# Side-chain substitutions in a minibinder against a bacterial DUF2203 domain-containing protein

The starting design was a 63-residue minibinder, modelled with three helices and a loop against a bacterial DUF2203 domain-containing protein.

Target sequence: MTIETKYFTPLEACNTLPLVKKIVKDILDTSREMKLLADDFGVKDINNNPRLRKMADEINGFISELEEIGCFYKDWNFTIGLVDFPAVIDNREVMLCWKSDEDDIKFYHDIDSGYSGRKPIPEEYLNS

Starting design: MKISLDTKEERQEFFILLIVFISKNPEFKDKISKEIYKNDGSMEKALKILEKNYDDLIKFFKR

A model of the two together, with the target as the first chain:
């Protein structure tokens, strides 16, 4: 089974961002509760804890919602939230990159270089 | 140990182990941060880091 990659323009990604922000907030809020609950449990207890399983299922669902939109959650520390949107700039596949403390999408990186490789989106692409 | 993400239950276990281990292990959190910021940050890469650290994870939680 093959799911086609959606490619976003920067304008499309920015228009989608209000929904993405809500989903990421839910991910971070739920993961924060899991971290707090985990302070009270050992490994054996975490595998049998129905609250932890429910919250993990919620996080999986939220990440799946992002993928249905066509973008990808990337912050596996669950601290700030990081989302990549597949895009094409200068006929090359790249990722538009949004961190949750940023108001808008202004940066991209190559497919193989995460957050540390971020470059500003050239201004001529920001209005397309 | 290999961890797969093929079923709902496996994904639940992945998120529980990842989030709990992060909350209790600063060295593991640092490994994940390096992956996120220097590489593509895919779920599969996070899974591989968890797998490589599984023995340490189990020892940590048994203490």
């Amino acid at each position: 089974m093959t799911i086609e990659t959606k490619y976003f323009t920067p304008l499309e990604a920015c228009n989608t961002l209000p929904l993405v922000k809500k989903i990421v907030k839910d991910i971070l809020d739920t993961s924060r509760e899991m971290k707090l609950l985990a302070d009270d449990f050992g490994v054996k207890d975490i595998n049998n804890n129905p609250r932890l399983r429910k919250m993990a299922d919620e996080i999986n669902g939220f990440i799946s919602e992002l993928e249905e939109i066509g973008c990808f959650y990337k912050d596996w520390n669950f601290t700030i939230g990081l989302v990549d949107f597949p895009a094409v700039i200068d006929n090359r596949e790249v990722m538009l990159c949004w961190k949750s403390d940023e108001d808008d999408i202004k940066f991209y990186h190559d497919i193989d270089s995460g957050y540390s490789g971020r470059k500003p989106i050239p201004e001529e692409y920001l209005n397309s | 140990m290999k961890i797969s993400l093929d079923t709902k239950e496996e994904r639940q276990e992945f998120f529980i182990l990842l989030i709990v281990f992060i909350s209790k292990n600063p060295e593991f959190k640092d490994k994940i941060s390096k992956e996120i910021y220097k590489n593509d940050g895919s779920m599969e890469k996070a899974l591989k880091i968890l797998e490589k650290n599984y023995d340490d994870l189990i020892k940590f939680f048994k203490r």

Binder helix 1 laid F15, I16, I19 and V20 along the target's helices. Binder L18, I32, I36, M43 and A46 surrounded target W76, while binder Y37 reached target Y115 and S116. All structures and outcomes here were computed, and none was measured in an assay.

1. The first variant was Q12→H/K29→S/D40→W. Binder Q12 had hydrogen-bonded to target R53, K29 had grazed target N77 and T79, and the D40 backbone had bonded to target K74. Predicted affinity fell sharply, and no reliable pose emerged. Tryptophan may have crowded the neighbouring target loop, although its effect was not isolated.

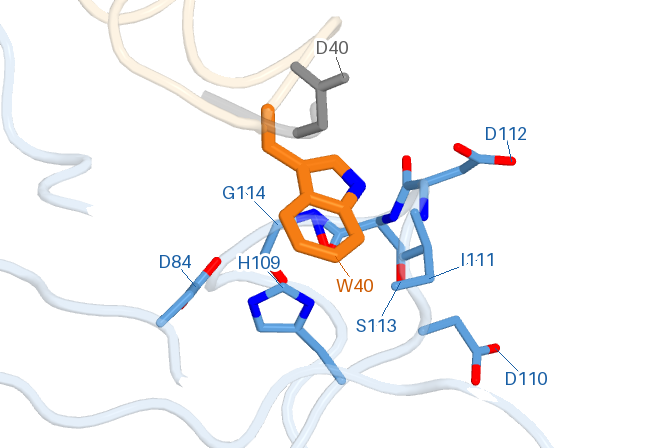
D40→W overlaid on the earlier pose near target I111 and D112, with the old side chain gray, the new one orange and target residues blue. These views use one predicted model apiece and draw its polar contacts as dashes; only those that persist from model to model count as bonds in the text.

2. I16→E/L18→M/V20→A changed residues that had packed, respectively, against target L52 and R53, W76 and F78, and A38 and I46. Predicted affinity dropped steeply. The binder could not be placed confidently, perhaps because its hydrophobic face had acquired a charge while losing bulk.

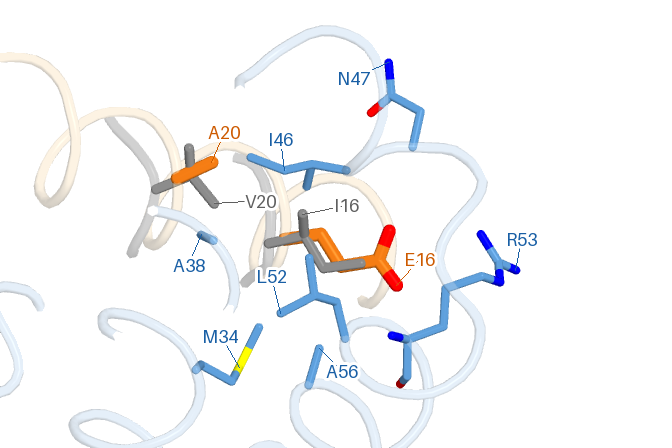
I16→E and V20→A near target A38, I46, L52 and R53.

3. I16→F/I19→Q replaced the isoleucine against target L52 and R53 and another nestled among target S31, M34, K35 and F78. A large fall in predicted affinity followed, leaving the pose uncertain. Either a buried amide or an oversized ring could have been responsible.

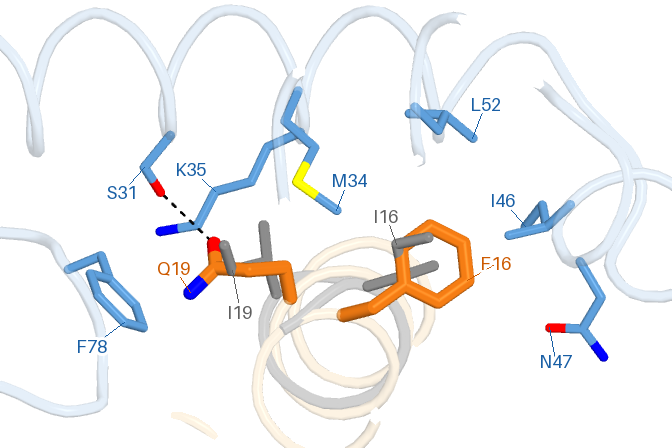
I16→F and I19→Q near target M34, K35, L52 and F78.

4. In E13→S/I22→L, the glutamate had formed a salt bridge with target R53, and the isoleucine had brushed target W76 and N77. Predicted affinity held steady, and the starting design remained the incumbent. Binder S13 hydrogen-bonded to target N47 and R53, plausibly compensating for the bridge, while binder L22 made no lasting contact.

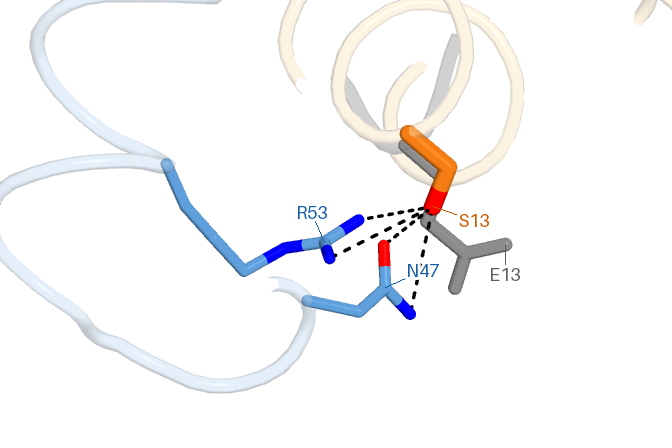
E13→S beside target N47 and R53.

5. I16→K/I36→L altered side chains resting on target L52 and R53 and on target W76, respectively. Predicted affinity fell heavily. No dependable pose was available to explain this, but the earlier glutamate result suggested that binder position 16 might tolerate neither charge.

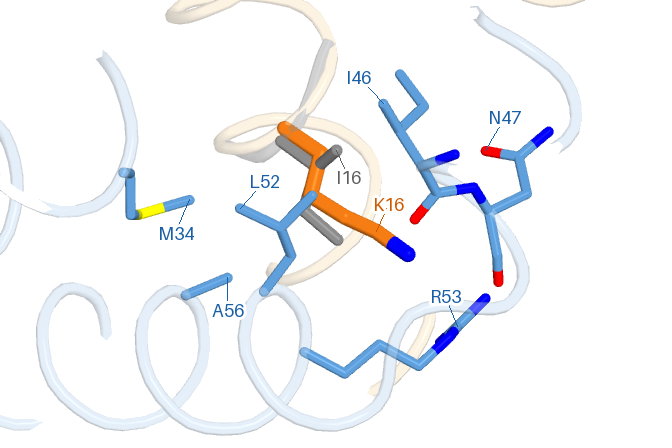
I16→K overlaid on the earlier pose near target L52 and R53.

6. F15→L/I16→D/M43→Q changed the phenylalanine lying against target A56, I59, N60, I63 and F78, its neighbour on target L52, and a methionine on target W76. The loss in predicted affinity was large, and the pose was unresolved. Two polar groups entering hydrophobic contacts were a likely cause, since both would have to shed water.

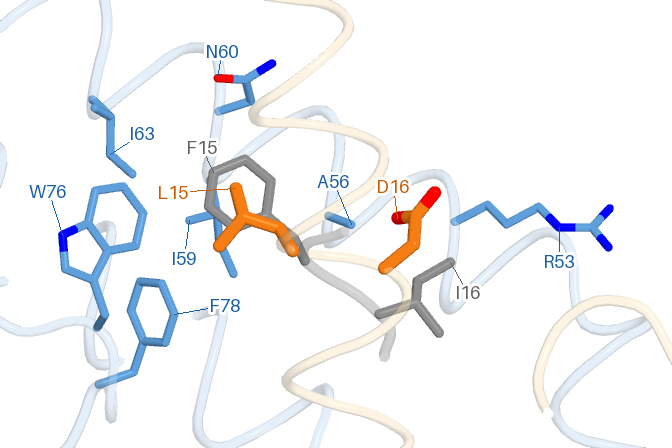
F15→L and I16→D near target R53, I59, N60 and F78.

7. F15→L/S33→A paired the same phenylalanine substitution with removal of a hydroxyl bonded to target N77. Predicted affinity was essentially unchanged. Leucine retained the ring's partners except target I63, and alanine only skimmed target N77. Neither the ring nor that hydrogen bond appeared essential.

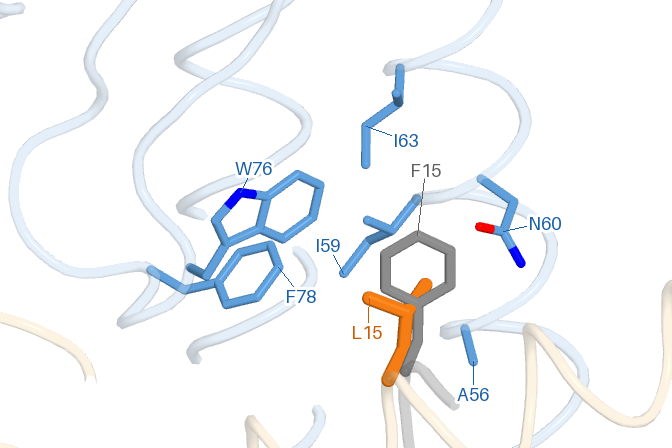
F15→L among target A56, I59, N60, I63 and F78.

8. K8→Q/N39→R replaced a lysine salt-bridged to target D57 and an asparagine at the fringe of target D112–G114. There was little change in predicted affinity. Glutamine hydrogen-bonded to and packed against target D57, perhaps standing in for the bridge, while arginine stayed peripheral.

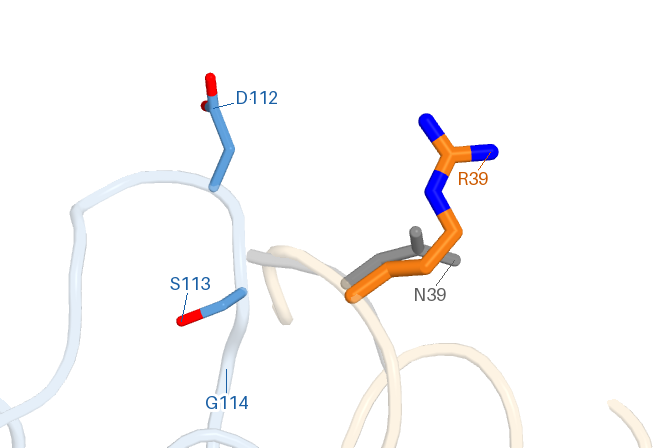
N39→R beside target D112, S113 and G114.

9. F15→L/I36→S shortened the residue against target I59 and N60 and replaced an isoleucine on target W76. Predicted affinity rose sharply, and this variant became the incumbent. Binder S36 hydrogen-bonded to the backbone of target K74 and W76, and binder Y37 gained bonds to target D75, N77 and the Y115 backbone. Because F15→L had been neutral alongside S33→A, serine was the likelier contributor, its small hydroxyl suiting the loop's exposed backbone.

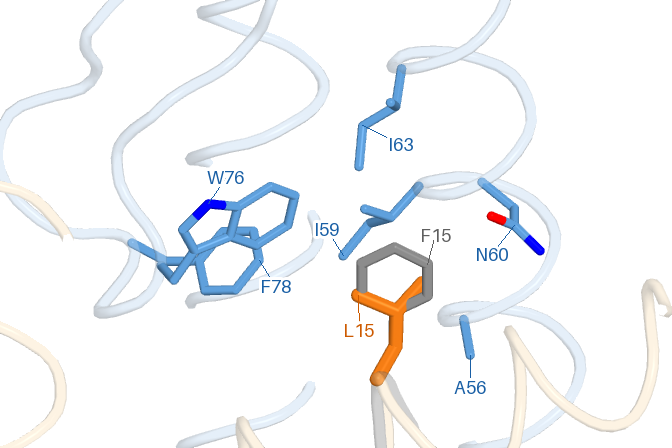
F15→L facing target A56, I59, N60 and F78.

10. Q12→I/N39→K/G41→A altered a glutamine bonded to target R53 and D57, the asparagine near target D112, and a glycine whose backbone bonded to target W76. Predicted affinity fell. Isoleucine packed against target R53, A56 and D57, the alanine backbone bonded to target K74 instead, and binder Y37 lost its bonds to target D75 and N77. Alanine's added methyl may have shifted the binder loop.

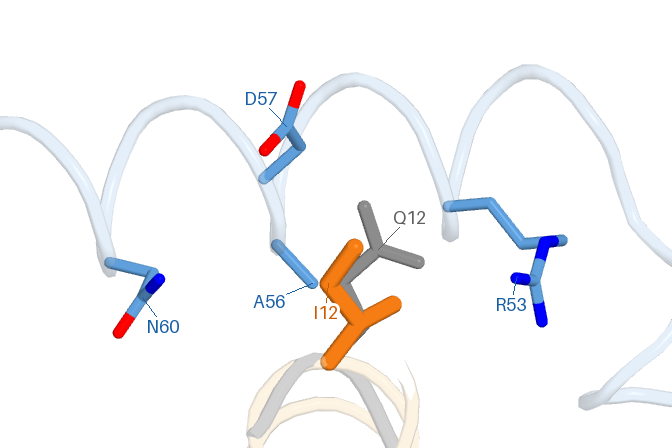
Q12→I near target R53, A56, D57 and N60.

11. E9→W/Q12→Y/V20→F put aromatics where the binder had grazed target R53, bonded to target R53 and D57, and packed against target A38 and I46. Predicted affinity stayed level. Phenylalanine reached target G42, V43 and I46, tyrosine lay against target R53, and tryptophan found no steady partner. New packing may have offset lost polar contacts.

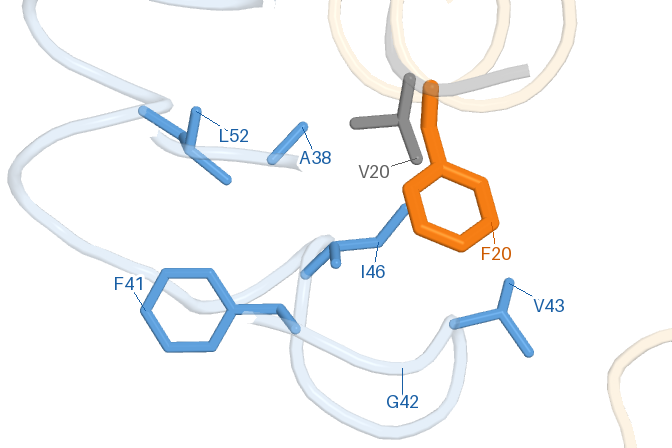
V20→F near target A38, G42, V43 and I46.

12. In I32→V/D40→G, the isoleucine had packed against target W76 and N77, and the aspartate had bonded through its backbone to target K74, close to the like-charged target D112. Predicted affinity declined. The packing and backbone bond persisted, but binder Y37 lost its bond to target N77 and its packing against target I80. Greater loop flexibility possibly outweighed any relief of repulsion.

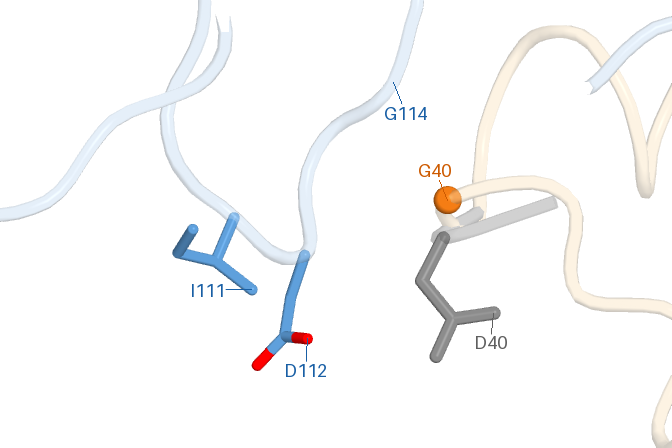
D40→G beside target I111, D112 and G114.

13. L15→P/L18→R/S42→P changed a leucine against target A56, I59 and N60, another against target W76, and a loop serine near target K74. Predicted affinity plunged, with no trustworthy pose. Proline could have distorted helix 1 or the loop, and arginine brought charge into a hydrophobic cluster.

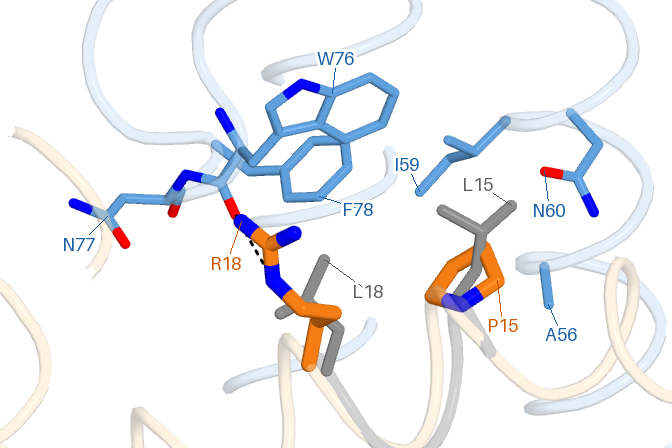
L15→P and L18→R near target I59, N60, W76 and F78.

14. E9→Q/S36→Y/Y37→F replaced a glutamate grazing target R53, the serine bonded to the target backbone, and a tyrosine bonded to target D75, N77 and T79. Predicted affinity fell far below the incumbent's. Binder Y36 packed against target W76 and N77 without serine's bonds, while binder F37 kept target L82 and Y115 but lacked tyrosine's hydroxyl bonds. Packing apparently could not replace this polar network.

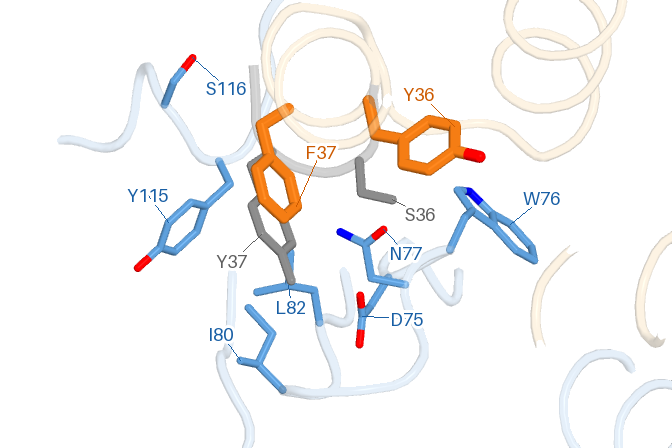
S36→Y and Y37→F among target D75, W76, N77 and Y115.

15. Q12→I/I16→T/N39→K changed the glutamine bonded to target R53 and D57, the isoleucine against target I46, L52, R53 and A56, and the asparagine near target D112. Predicted affinity rose, and all three substitutions were carried forward. Binder I12 packed against target R53 and D57, threonine and lysine made only glancing contacts, and binder F21 gained target I46. Comparison with variant 10 suggested that adding threonine, keeping binder G41, or both made the difference.

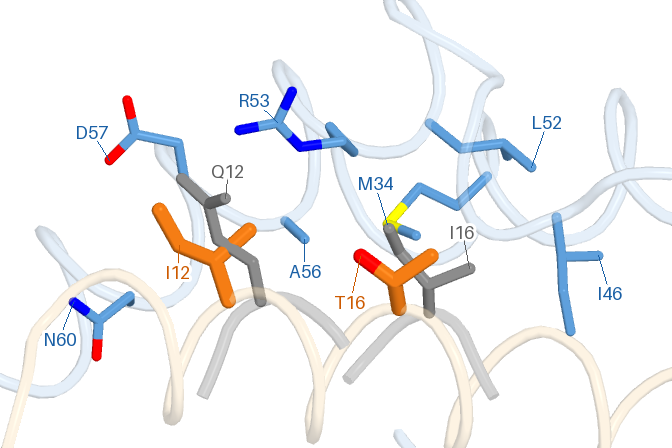
I16→T and Q12→I near target I46, L52, R53 and D57.

16. S33→A/A46→M removed the hydroxyl bonded to target N77 and enlarged a residue against target W76. Predicted affinity scarcely moved, so the incumbent stood. Methionine maintained the tryptophan contact, and binder S36 gained a bond to the target K74 backbone, perhaps balancing the one lost.

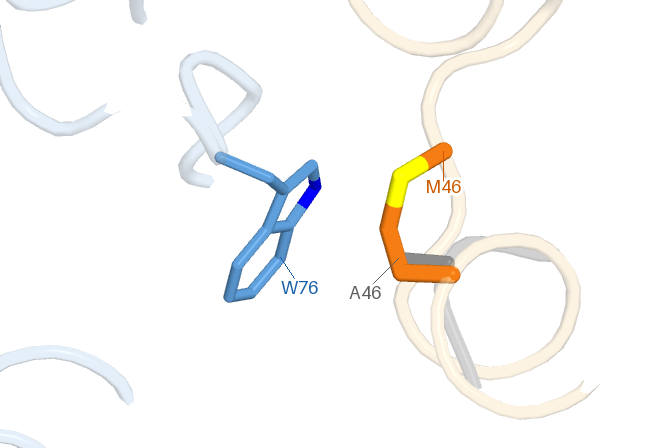
A46→M beside target W76.

17. L17→Y/A46→M enlarged residues resting on target I46 and W76, respectively. A steep fall in predicted affinity resulted. Tyrosine bonded to target N47, but binder F21 left target I46, L15 left target I59, and Y37 lost its bond to target T79. With methionine tolerated in variant 16, displacement of helix 1 by tyrosine seemed the likelier cause.

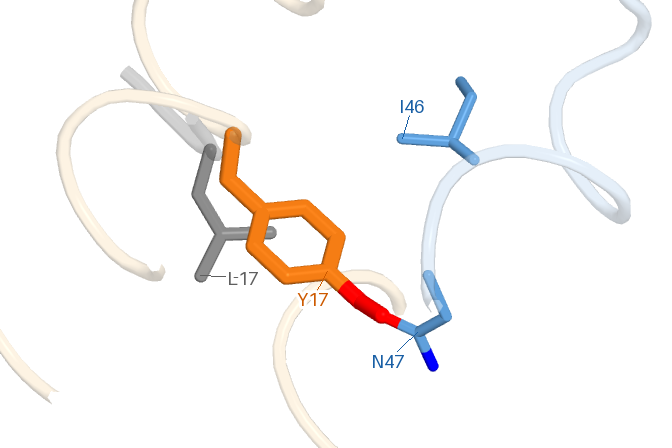
L17→Y beside target I46 and N47.

18. L17→Y/K38→E/D40→G changed the leucine on target I46, a lysine skirting target D112, and the aspartate whose backbone bonded to target K74. Predicted affinity again fell sharply. Tyrosine contacted target I46 and N47, glycine lost the backbone bond, and binder F21 and Y37 lost packing against target I46 and I80, respectively. Both L17→Y and D40→G had accompanied earlier falls, so either could have contributed.

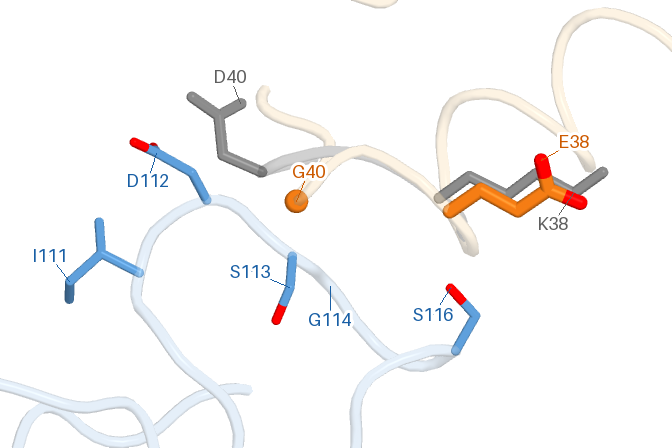
D40→G and K38→E near target D112, S113 and S116.

The best design was variant 15, which carried Q12→I/F15→L/I16→T/I36→S/N39→K relative to the start. Its predicted affinity was far higher than the starting design's, and its interface was modelled confidently.

Final design: MKISLDTKEERIEFLTLLIVFISKNPEFKDKISKESYKKDGSMEKALKILEKNYDDLIKFFKR

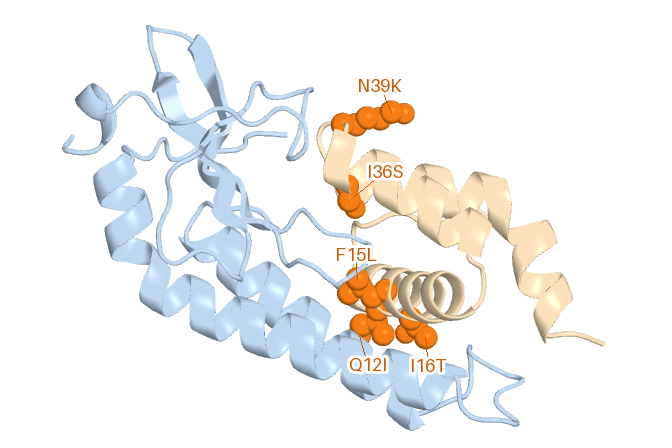
The final complex, with the target pale blue, the binder pale orange and side chains differing from the start as orange spheres.

Overall, the predictions favored hydrogen bonds to the target loop around W76, surrounded by hydrophobic packing. At binder positions 36 and 37 they preferred a small hydroxyl-bearing residue that could reach the target backbone, followed by a tyrosine bonding to target D75 and T79 while packing against target I80, L82 and Y115. Nonpolar binder residues 18, 32, 43 and 46 enclosed target W76. Along helix 1, the favored design had aliphatic residues at 12, 15, 17, 19 and 20 and a small, uncharged residue at 16. Binder positions 8, 13, 33 and 39 appeared permissive.

The predictions disfavored variants with charge at binder position 16 or 18, glutamine at 19, proline at 15, tyrosine at 17, replacement of the S36–Y37 pair, or changes at D40 or G41. Because every variant combined substitutions, these assignments to single positions remain inferences.